Engineer: An aspartate on the target sits where the binder's loop runs into its last helix, taking hydrogen bonds from backbone and side chains alike. It belongs to a rhodanese domain-containing protein from unclassified Porticoccaceae, and the binder is a 72-residue minibinder.

The target, possibly one domain of the protein: MSGLEFTLKNHMTLDKDLTPKKDIMHITSPRRGDVIIDVRHPSEIEDMPLDCYPDNKVICIPFFNLPEKARNLDRETSYLVFCGKGIMSRLHANLLRDRGFLHIGILKYTENKKAL

The starting binder: QNERRLSREERRRIRREIIEENEYYLRQSPENRKQYEELIDRLERIARSRESKELVEIMREAYEEFIERERQ

The two are predicted to dock like this:
């Protein structure tokens, strides 16, 4: 154990880390196997469904439920978090990364806002 | 060299964005405000990284600002 186990628990250890935490990327083109988490309010989803990603699974978990529902999500699956304006998805993406999700990104919707 | 906290300007911008994104929902009912408060409480407990903690701090500040404005 010694310092290795202690060091692993102190992942907030500072400047000397040679392997920084992976940045959360903004993704416009999901890859096969990415699962999209739509955290928008159900009324927003009804108004603008995310149906332009036929090759990706989309699961709808409103932001106010996501902390609880995340317990049931697979930590190794690649997730992209989506919301309308980007701030709630950024917040929740960071929180999922904190909880040990290995592959988290933010889905950035392309500007075909009238199509869909 | 420690990770740098968000600048004052960035915090101000993020606070405004949080308010704008959520104010319609928050105005709909006291139940929505209570749900949102419970969410903030939970997020404060689970945030671990500096960035997550800062974002949740800003979320609480935004909510408190919204509530104060509604009282006036």
């Amino acid at each position: 154990m010694s310092g290795l186990e202690f060091t692993l628990k102190n992942h907030m250890t500072l400047d000397k880390d040679l392997t920084p935490k992976k940045d959360i990327m903004h993704i416009t083109s999901p890859r096969r196997g990415d699962v999209i988490i739509d955290v928008r309010h159900p009324s927003e989803i009804e108004d603008m469904p995310l149906d332009c990603y036929p090759d990706n699974k989309v699961i709808c978990i409103p932001f106010f439920n996501l902390p609880e529902k995340a317990r049931n999500l697979d930590r190794e699956t690649s997730y992209l978090v989506f919301c309308g304006k980007g701030i709630m998805s950024r917040l929740h993406a960071n929180l999922l990364r904190d909880r040990g999700f290995l592959h988290i990104g933010i889905l950035k919707y392309t500007e075909n806002k009238k199509a869909l | 060299q420690n990770e740098r906290r968000l600048s004052r300007e960035e915090r101000r911008r993020i606070r405004r964005e949080i308010i704008e994104e959520n104010e319609y929902y928050l105005r709909q009912s006291p139940e929505n405000r209570k749900q949102y408060e419970e969410l903030i409480d939970r997020l404060e407990r689970i945030a671990r990284s500096r960035e997550s903690k800062e974002l949740v701090e800003i979320m609480r500040e935004a909510y408190e600002e919204f509530i104060e404005r509604e009282r006036q």

How do they fit together?

Analyst: That aspartate is D98, held by binder R48, S49 and S52. The binder's three helices cover a largely hydrophobic patch that includes the target's F63, F64, I87, L91 and L95. All structures here, and every gain or loss in binding, come from computation and have no measurement behind them. Each mutant is compared with the template, the best design so far.

Engineer: What does Q35->F/E51->W do?

Analyst: It is predicted to bind much worse. In the template, Q35 in helix 2 rests against the target's F64, and E51 in helix 3 forms a salt bridge with the target's R90. Tryptophan cannot supply that charge, but the mutant has no reliable pose, so neither edit can be singled out.

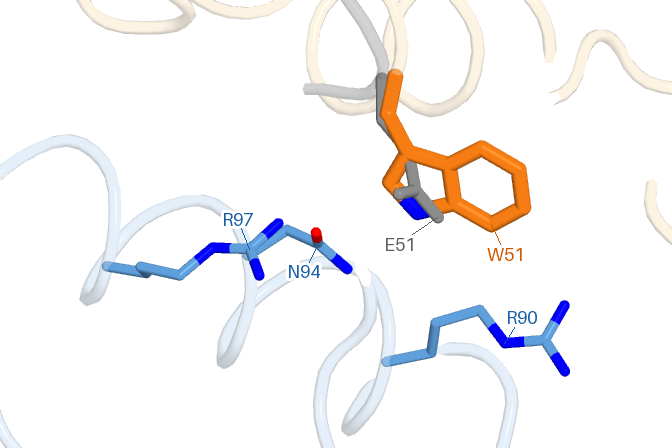
E51->W beside the target's R90, N94 and R97, with the old side chain gray, the new one orange and target residues blue. Dashes in these pictures mark polar contacts in a single prediction; the text counts only contacts that most of the models share.

Engineer: And E17->A/A47->E/L55->H?

Analyst: This is also predicted to bind much worse, with no dependable placement. Binder E17 in helix 1 and A47 in the loop only graze the target, whereas L55 in helix 3 lies against the target's R90 and L91. Polar histidine may suit that spot poorly, and E47 could bring negative charge near the target's D98.

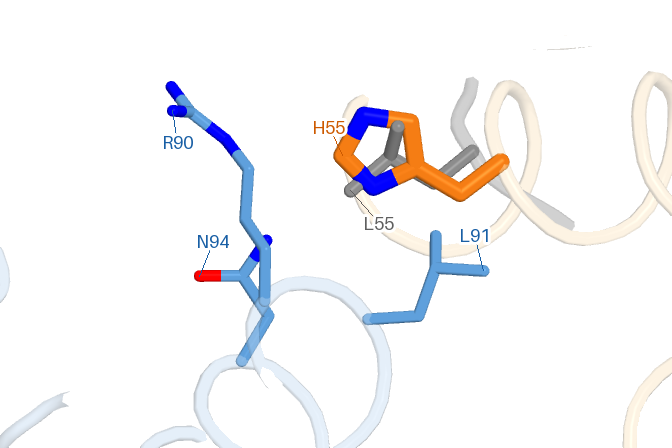
L55->H with the target's R90, L91 and N94.

Engineer: What about Y25->Q/E51->L/L55->N?

Analyst: Predicted binding is far worse. The pose is uncertain, but the edits remove a helix 1 ring that meets the target's H41, F63 and F64, the charge facing its R90, and the leucine against its L91. Any of these losses could matter.

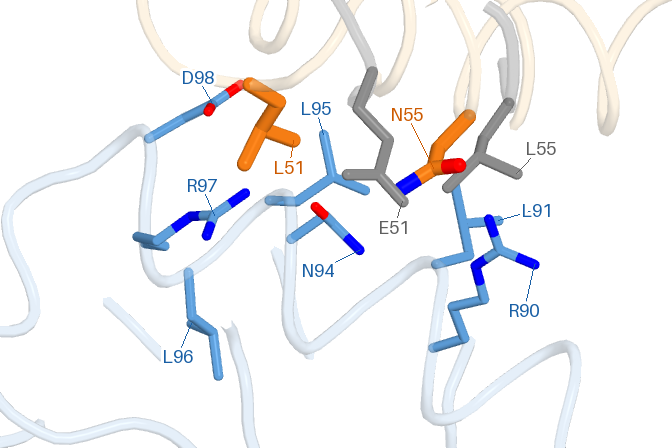
E51->L/L55->N laid onto the template's pose, near the target's R90, L91, N94 and L95.

Engineer: How does E21->Y/E51->K fare?

Analyst: Much worse binding is predicted, again without a trustworthy pose. Binder E21 in helix 1 normally nestles against the target's K85, I87 and M88, where tyrosine may be too bulky. The charge at 51 reverses too, and the two effects cannot be separated.

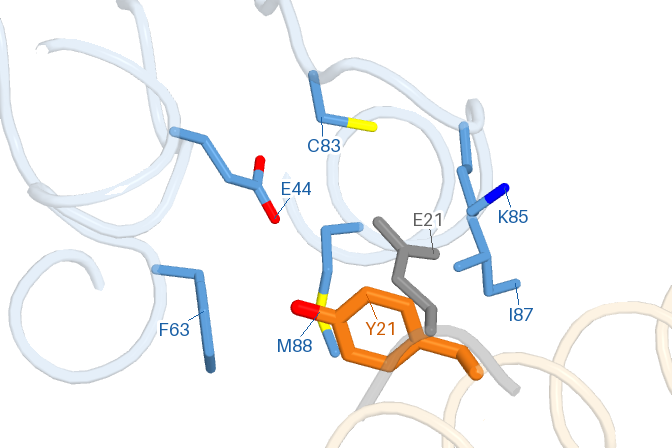
E21->Y among the target's E44, F63, C83, K85, I87 and M88.

Engineer: Take I14->M/E51->A.

Analyst: That mutant is predicted to bind worse. Methionine at 14, in helix 1, keeps isoleucine's contact with the target's I87. Alanine at 51 loses the salt bridge to the target's R90 and hardly reaches its N94, which seems the likelier cost.

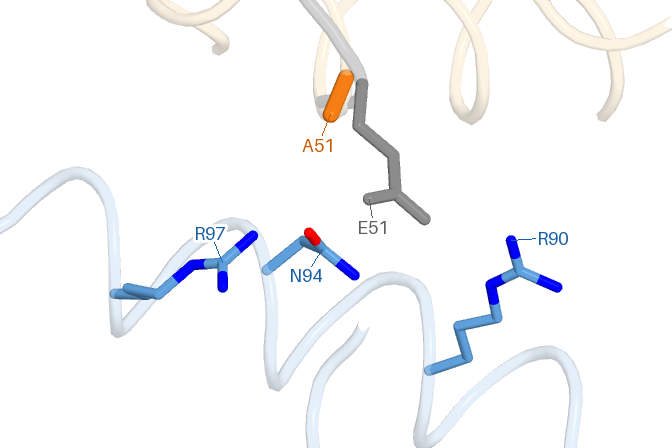
E51->A near the target's R90, N94 and R97.

Engineer: What happens with E20->I/L43->F/R48->K?

Analyst: It is predicted to bind about the same, so the template stays. In helix 2, F43 extends leucine's contact with the target's L95 to P67, L91 and H92. In the loop, K48 keeps the hydrogen bond to the target's D98, which uses the binder's backbone. Position 20 in helix 1 loses a faint touch on the target's K85. The broader contact brings no net gain.

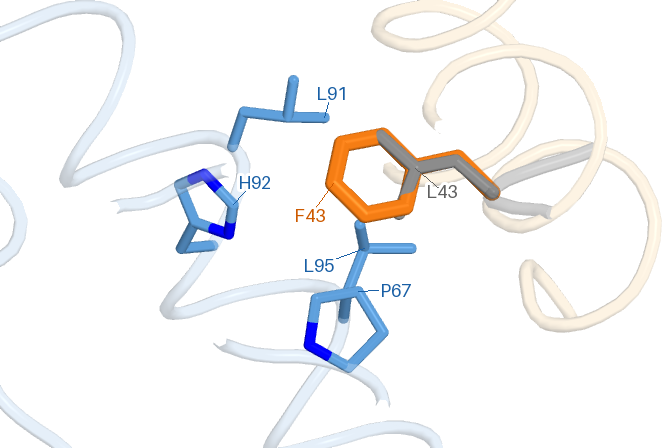
L43->F with the target's P67, L91, H92 and L95.

Engineer: And L43->A/L55->T/V56->Q?

Analyst: The prediction is much worse binding, with no settled pose. These binder residues, from helices 2 and 3, line the target's L91 and L95, though V56 does so only lightly. Smaller or more polar replacements plausibly leave those leucines poorly covered.

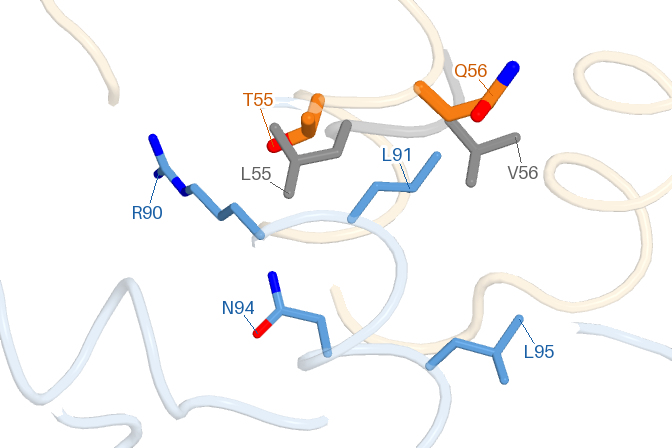
L55->T/V56->Q near the target's R90, L91, N94 and L95.

Engineer: What of E17->N/I46->V?

Analyst: It is predicted to bind far worse. Binder N17 comes closer to the target's I87, while V46, late in helix 2, keeps only a faint touch on the target's L95 and none on P67, D98 or R99. Binder I14 and L55 lose the target's I87 and R90, respectively. That suggests a shifted fit, though the local changes hardly explain so large a drop.

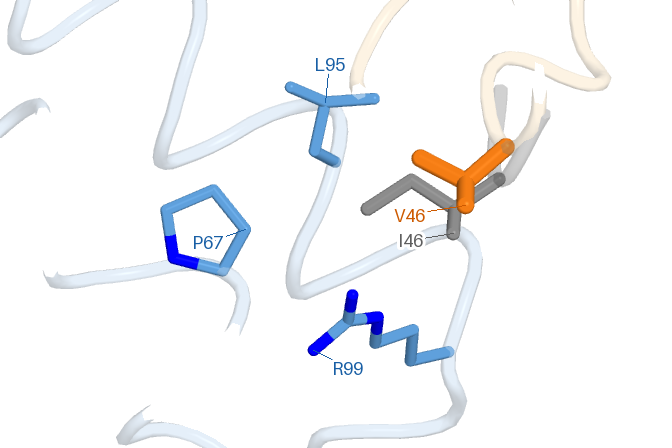
I46->V with the target's P67, L95 and R99.

Engineer: What about Q1->N/L6->W, in the N-terminal loop?

Analyst: Binding is predicted to be worse. Position 1 makes no lasting contact either way, W6 loses leucine's light touch on the target's R90, and binder R5 gains a salt bridge to the target's D23. These contacts don't account for the decline.

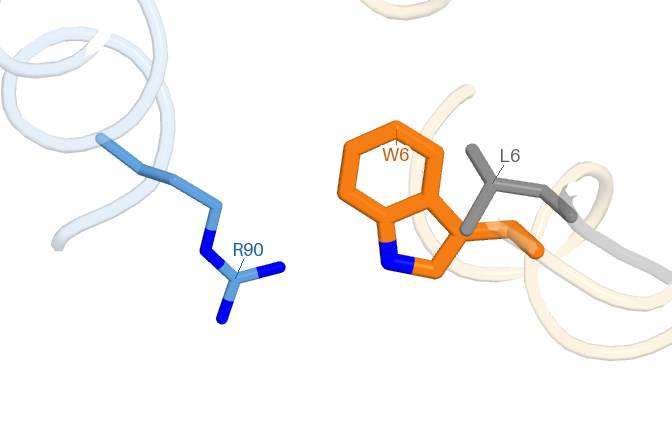
L6->W and the target's R90.

Engineer: How about I14->L/Y36->F/L39->F?

Analyst: Predicted binding is essentially unchanged, and the edits are not kept. Binder L14 still meets the target's I87. In helix 2, F36 and F39 retain their contacts around the target's F63 and add M88, with F39 also reaching H92. Losses elsewhere, including binder E51's salt bridge, may cancel those gains.

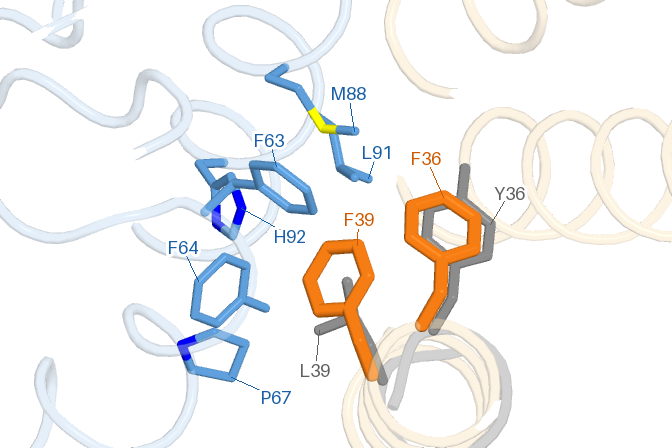
Y36->F/L39->F against the target's F63, F64, P67, M88, L91 and H92.

Engineer: And L55->Y/V56->L?

Analyst: This pair is predicted to bind much worse. Binder L56 gains a firmer contact with the target's L91, but Y55 only skims R90 and L91, where leucine sat snugly. Binder I14 leaves the target's I87, and R48 leaves its D98. The added bulk may be prying the surfaces apart.

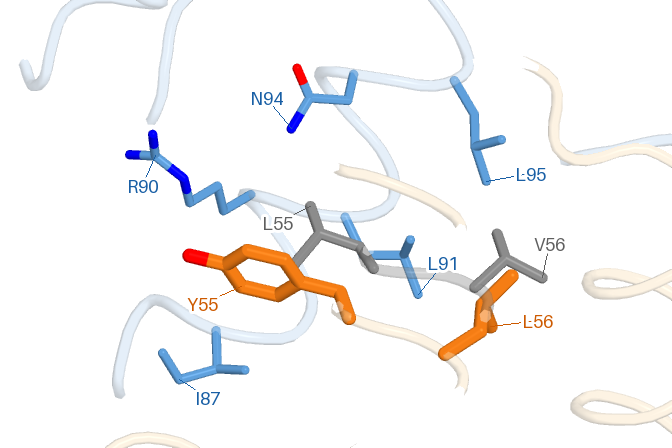
L55->Y/V56->L beside the target's I87, R90, L91, N94 and L95.

Engineer: What does I18->L/I46->K/S52->M give?

Analyst: Worse predicted binding. In helix 1, L18 still touches the target's I87, but K46 puts a positive charge near the target's R99. In helix 3, M52 trades serine's hydrogen bonds to the target's D98 and N94 backbone for contact with L91, N94 and L95. Binder R48 also lets go of D98, so the trade may undermine that polar anchor.

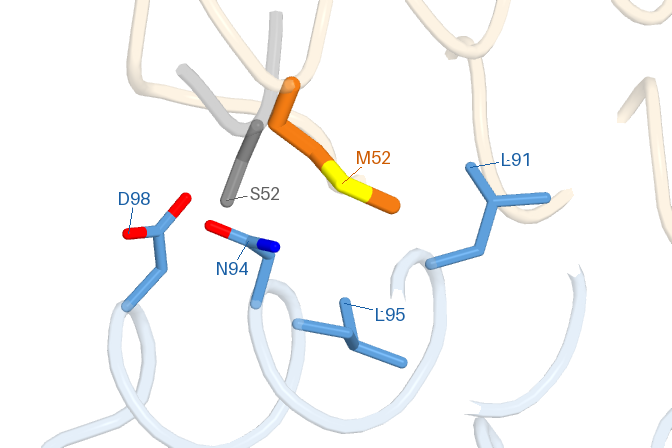
S52->M with the target's L91, N94, L95 and D98.

Engineer: Consider I18->A/E51->Y.

Analyst: It is predicted to bind far worse. Binder A18 still meets the target's I87, with less hydrophobic surface to offer. Y51 touches the target's N94 but cannot form the R90 salt bridge, and binder R48 loses the target's D98. New contacts on the target's M88 apparently don't compensate.

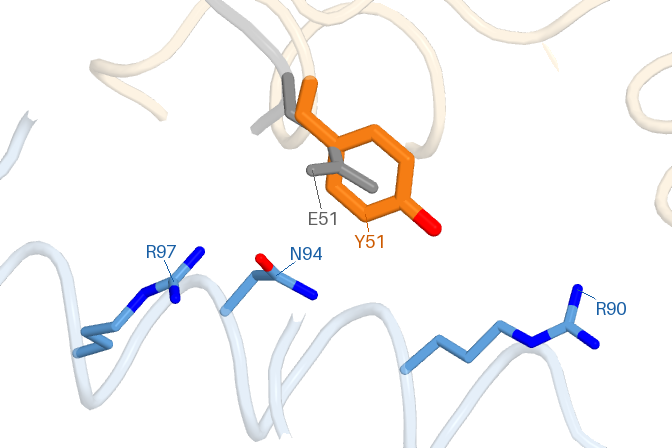
E51->Y near the target's R90, N94 and R97.

Engineer: And E17->A/I46->T/E51->Q?

Analyst: Here too, much worse binding is predicted. Binder A17 stays marginal and T46 loses contact. Neutral Q51 gives up the salt bridge and only brushes the target's D23, N94 and R97. Binder E21 also ends up near the target's E44, where like charges may repel.

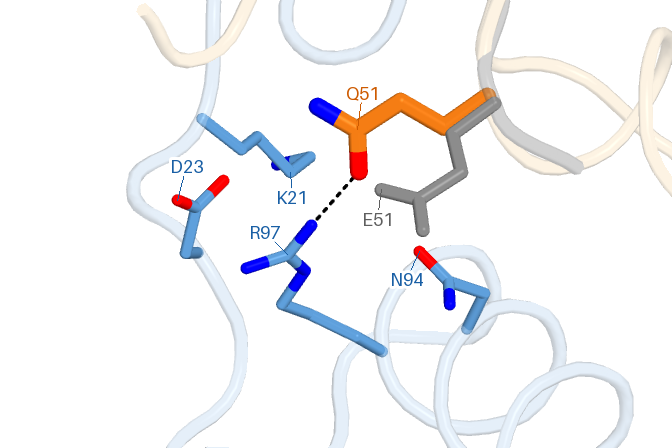
E51->Q with the target's K21, D23, N94 and R97, the old binder laid onto the new pose.

Engineer: What about R42->N/A47->L?

Analyst: The mutant is predicted to bind much worse. Shortening R42 in helix 2 removes a like charge near the target's R71, but also the contact with its P67. Binder L47 gains the target's N94 and L95, while binder E21, R48 and E51 each lose some contact, perhaps because the larger loop residue shifts the binder.

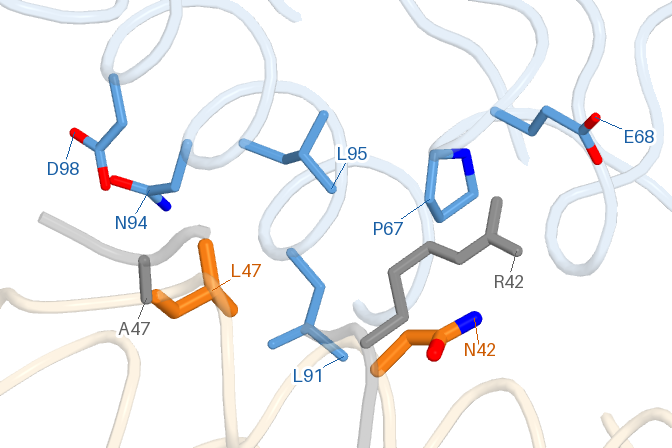
R42->N/A47->L near the target's P67, E68, N94, L95 and D98.

Engineer: How does R42->F/R48->E/S49->E do?

Analyst: Far worse, by prediction. Binder F42 keeps the contact with the target's P67, and the loop's backbone still bonds to the target's D98. But E49 replaces serine's hydrogen-bonding hydroxyl with a negative charge beside that aspartate, and E48 makes the loop more acidic still. Repulsion is a reasonable inference.

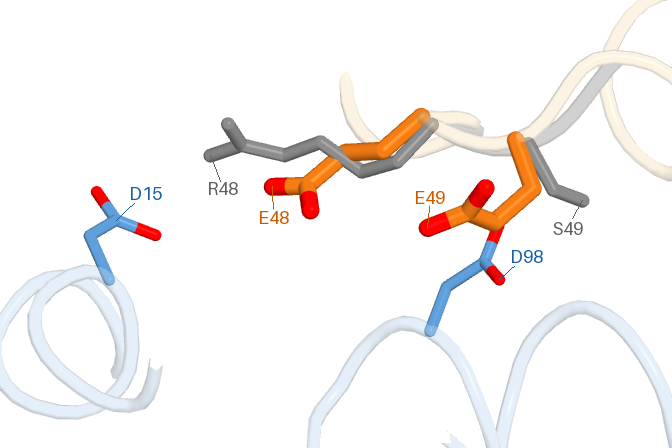
R48->E/S49->E with the target's D15 and D98, the old binder laid onto the new pose.

Engineer: And E3->L/E51->R?

Analyst: This mutant is predicted to bind much better and becomes the template. Position 3 in the N-terminal loop had no stable contact, and leucine now rests on the target's K22 and D23. R51 trades the R90 salt bridge for one with the target's D23, despite R90's like charge nearby. Binder L43 also gains the target's H92, and M59 its M88 and L91. The edits may cooperate around D23, but neither is isolated, and the earlier lysine at 51, paired with E21->Y, brought no such gain.

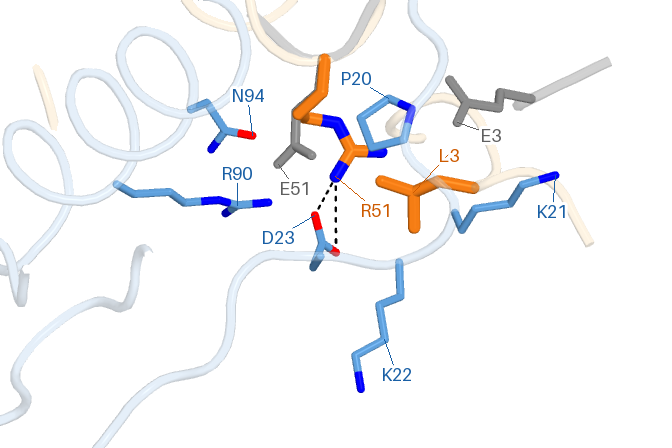
E3->L/E51->R with the target's K22, D23, R90 and N94, the old binder laid onto the new pose.

Engineer: What does E17->L/I18->F/I46->E do on that template?

Analyst: It is predicted to bind better, and all three edits carry forward. Binder L17 settles on the target's I87, which glutamate only grazed, and F18 spreads from I87 to M88 and L91. E46 stays peripheral. Binder E21 gains hydrogen bonds to the target's backbone at G84, K85 and I87, although the recent contacts with its H92 and M88 from binder L43 and M59 lapse. Fuller hydrophobic cover may seat helix 1 better.

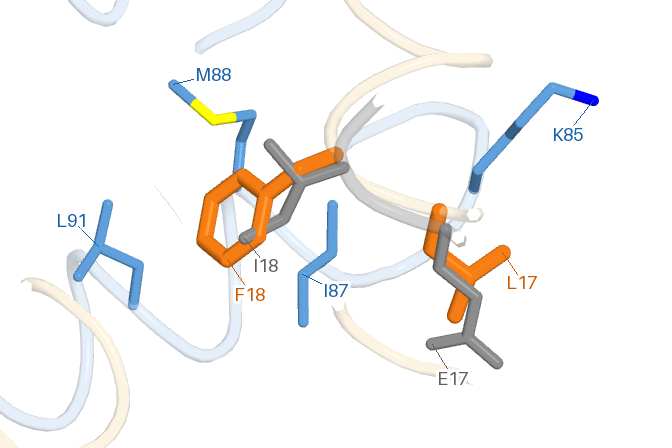
E17->L/I18->F against the target's K85, I87, M88 and L91.

Engineer: And L17->M/Q35->D/L55->F?

Analyst: Predicted binding is much worse. Binder M17 keeps the target's I87, but D35 loses its F64, and F55 reaches I87 while leaving L91. Binder E20 loses the target's K85, and E21 its C83 contact and G84 hydrogen bond. As with tyrosine, a ring at 55 may fit poorly.

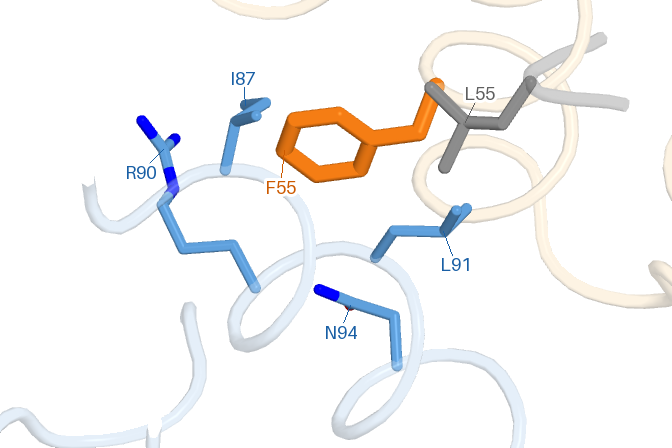
L55->F beside the target's I87, R90, L91 and N94.

Engineer: Which design comes out best overall?

Analyst: The one carrying E3->L/E17->L/I18->F/I46->E/E51->R. It has a confidently modelled interface and is predicted to bind much better than the start.

Its sequence: QNLRRLSREERRRIRRLFIEENEYYLRQSPENRKQYEELIDRLEREARSRRSKELVEIMREAYEEFIERERQ

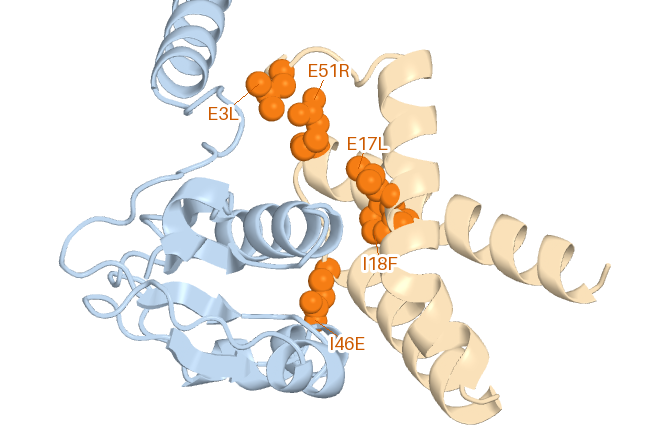
The whole final complex, with the target pale blue, the binder pale orange and side chains that differ from the start as orange spheres.

Engineer: What does this target want from a binder?

Analyst: The predictions favor hydrophobic cover held between polar anchors. Binder I14, L17 and F18 surround the target's I87, Y25, Y36 and L39 meet its F63, and L43 and L55 cover its L91. At the edges, binder E21 bonds to the target's backbone from G84 to M88, while the backbone at 48 and serines at 49 and 52 hold the target's D98. Leucine at 3 with arginine at 51 extends the interface to the target's D23.

They disfavor acidic side chains facing the target's D98, replacing binder S52, and polar or aromatic substitutes for binder L55. Every mutant with a neutral residue at 51 is predicted to bind worse, and extra aromatic bulk at 39 or 43 brings no net gain. Since the edits always come in groups, each single-position preference remains an inference.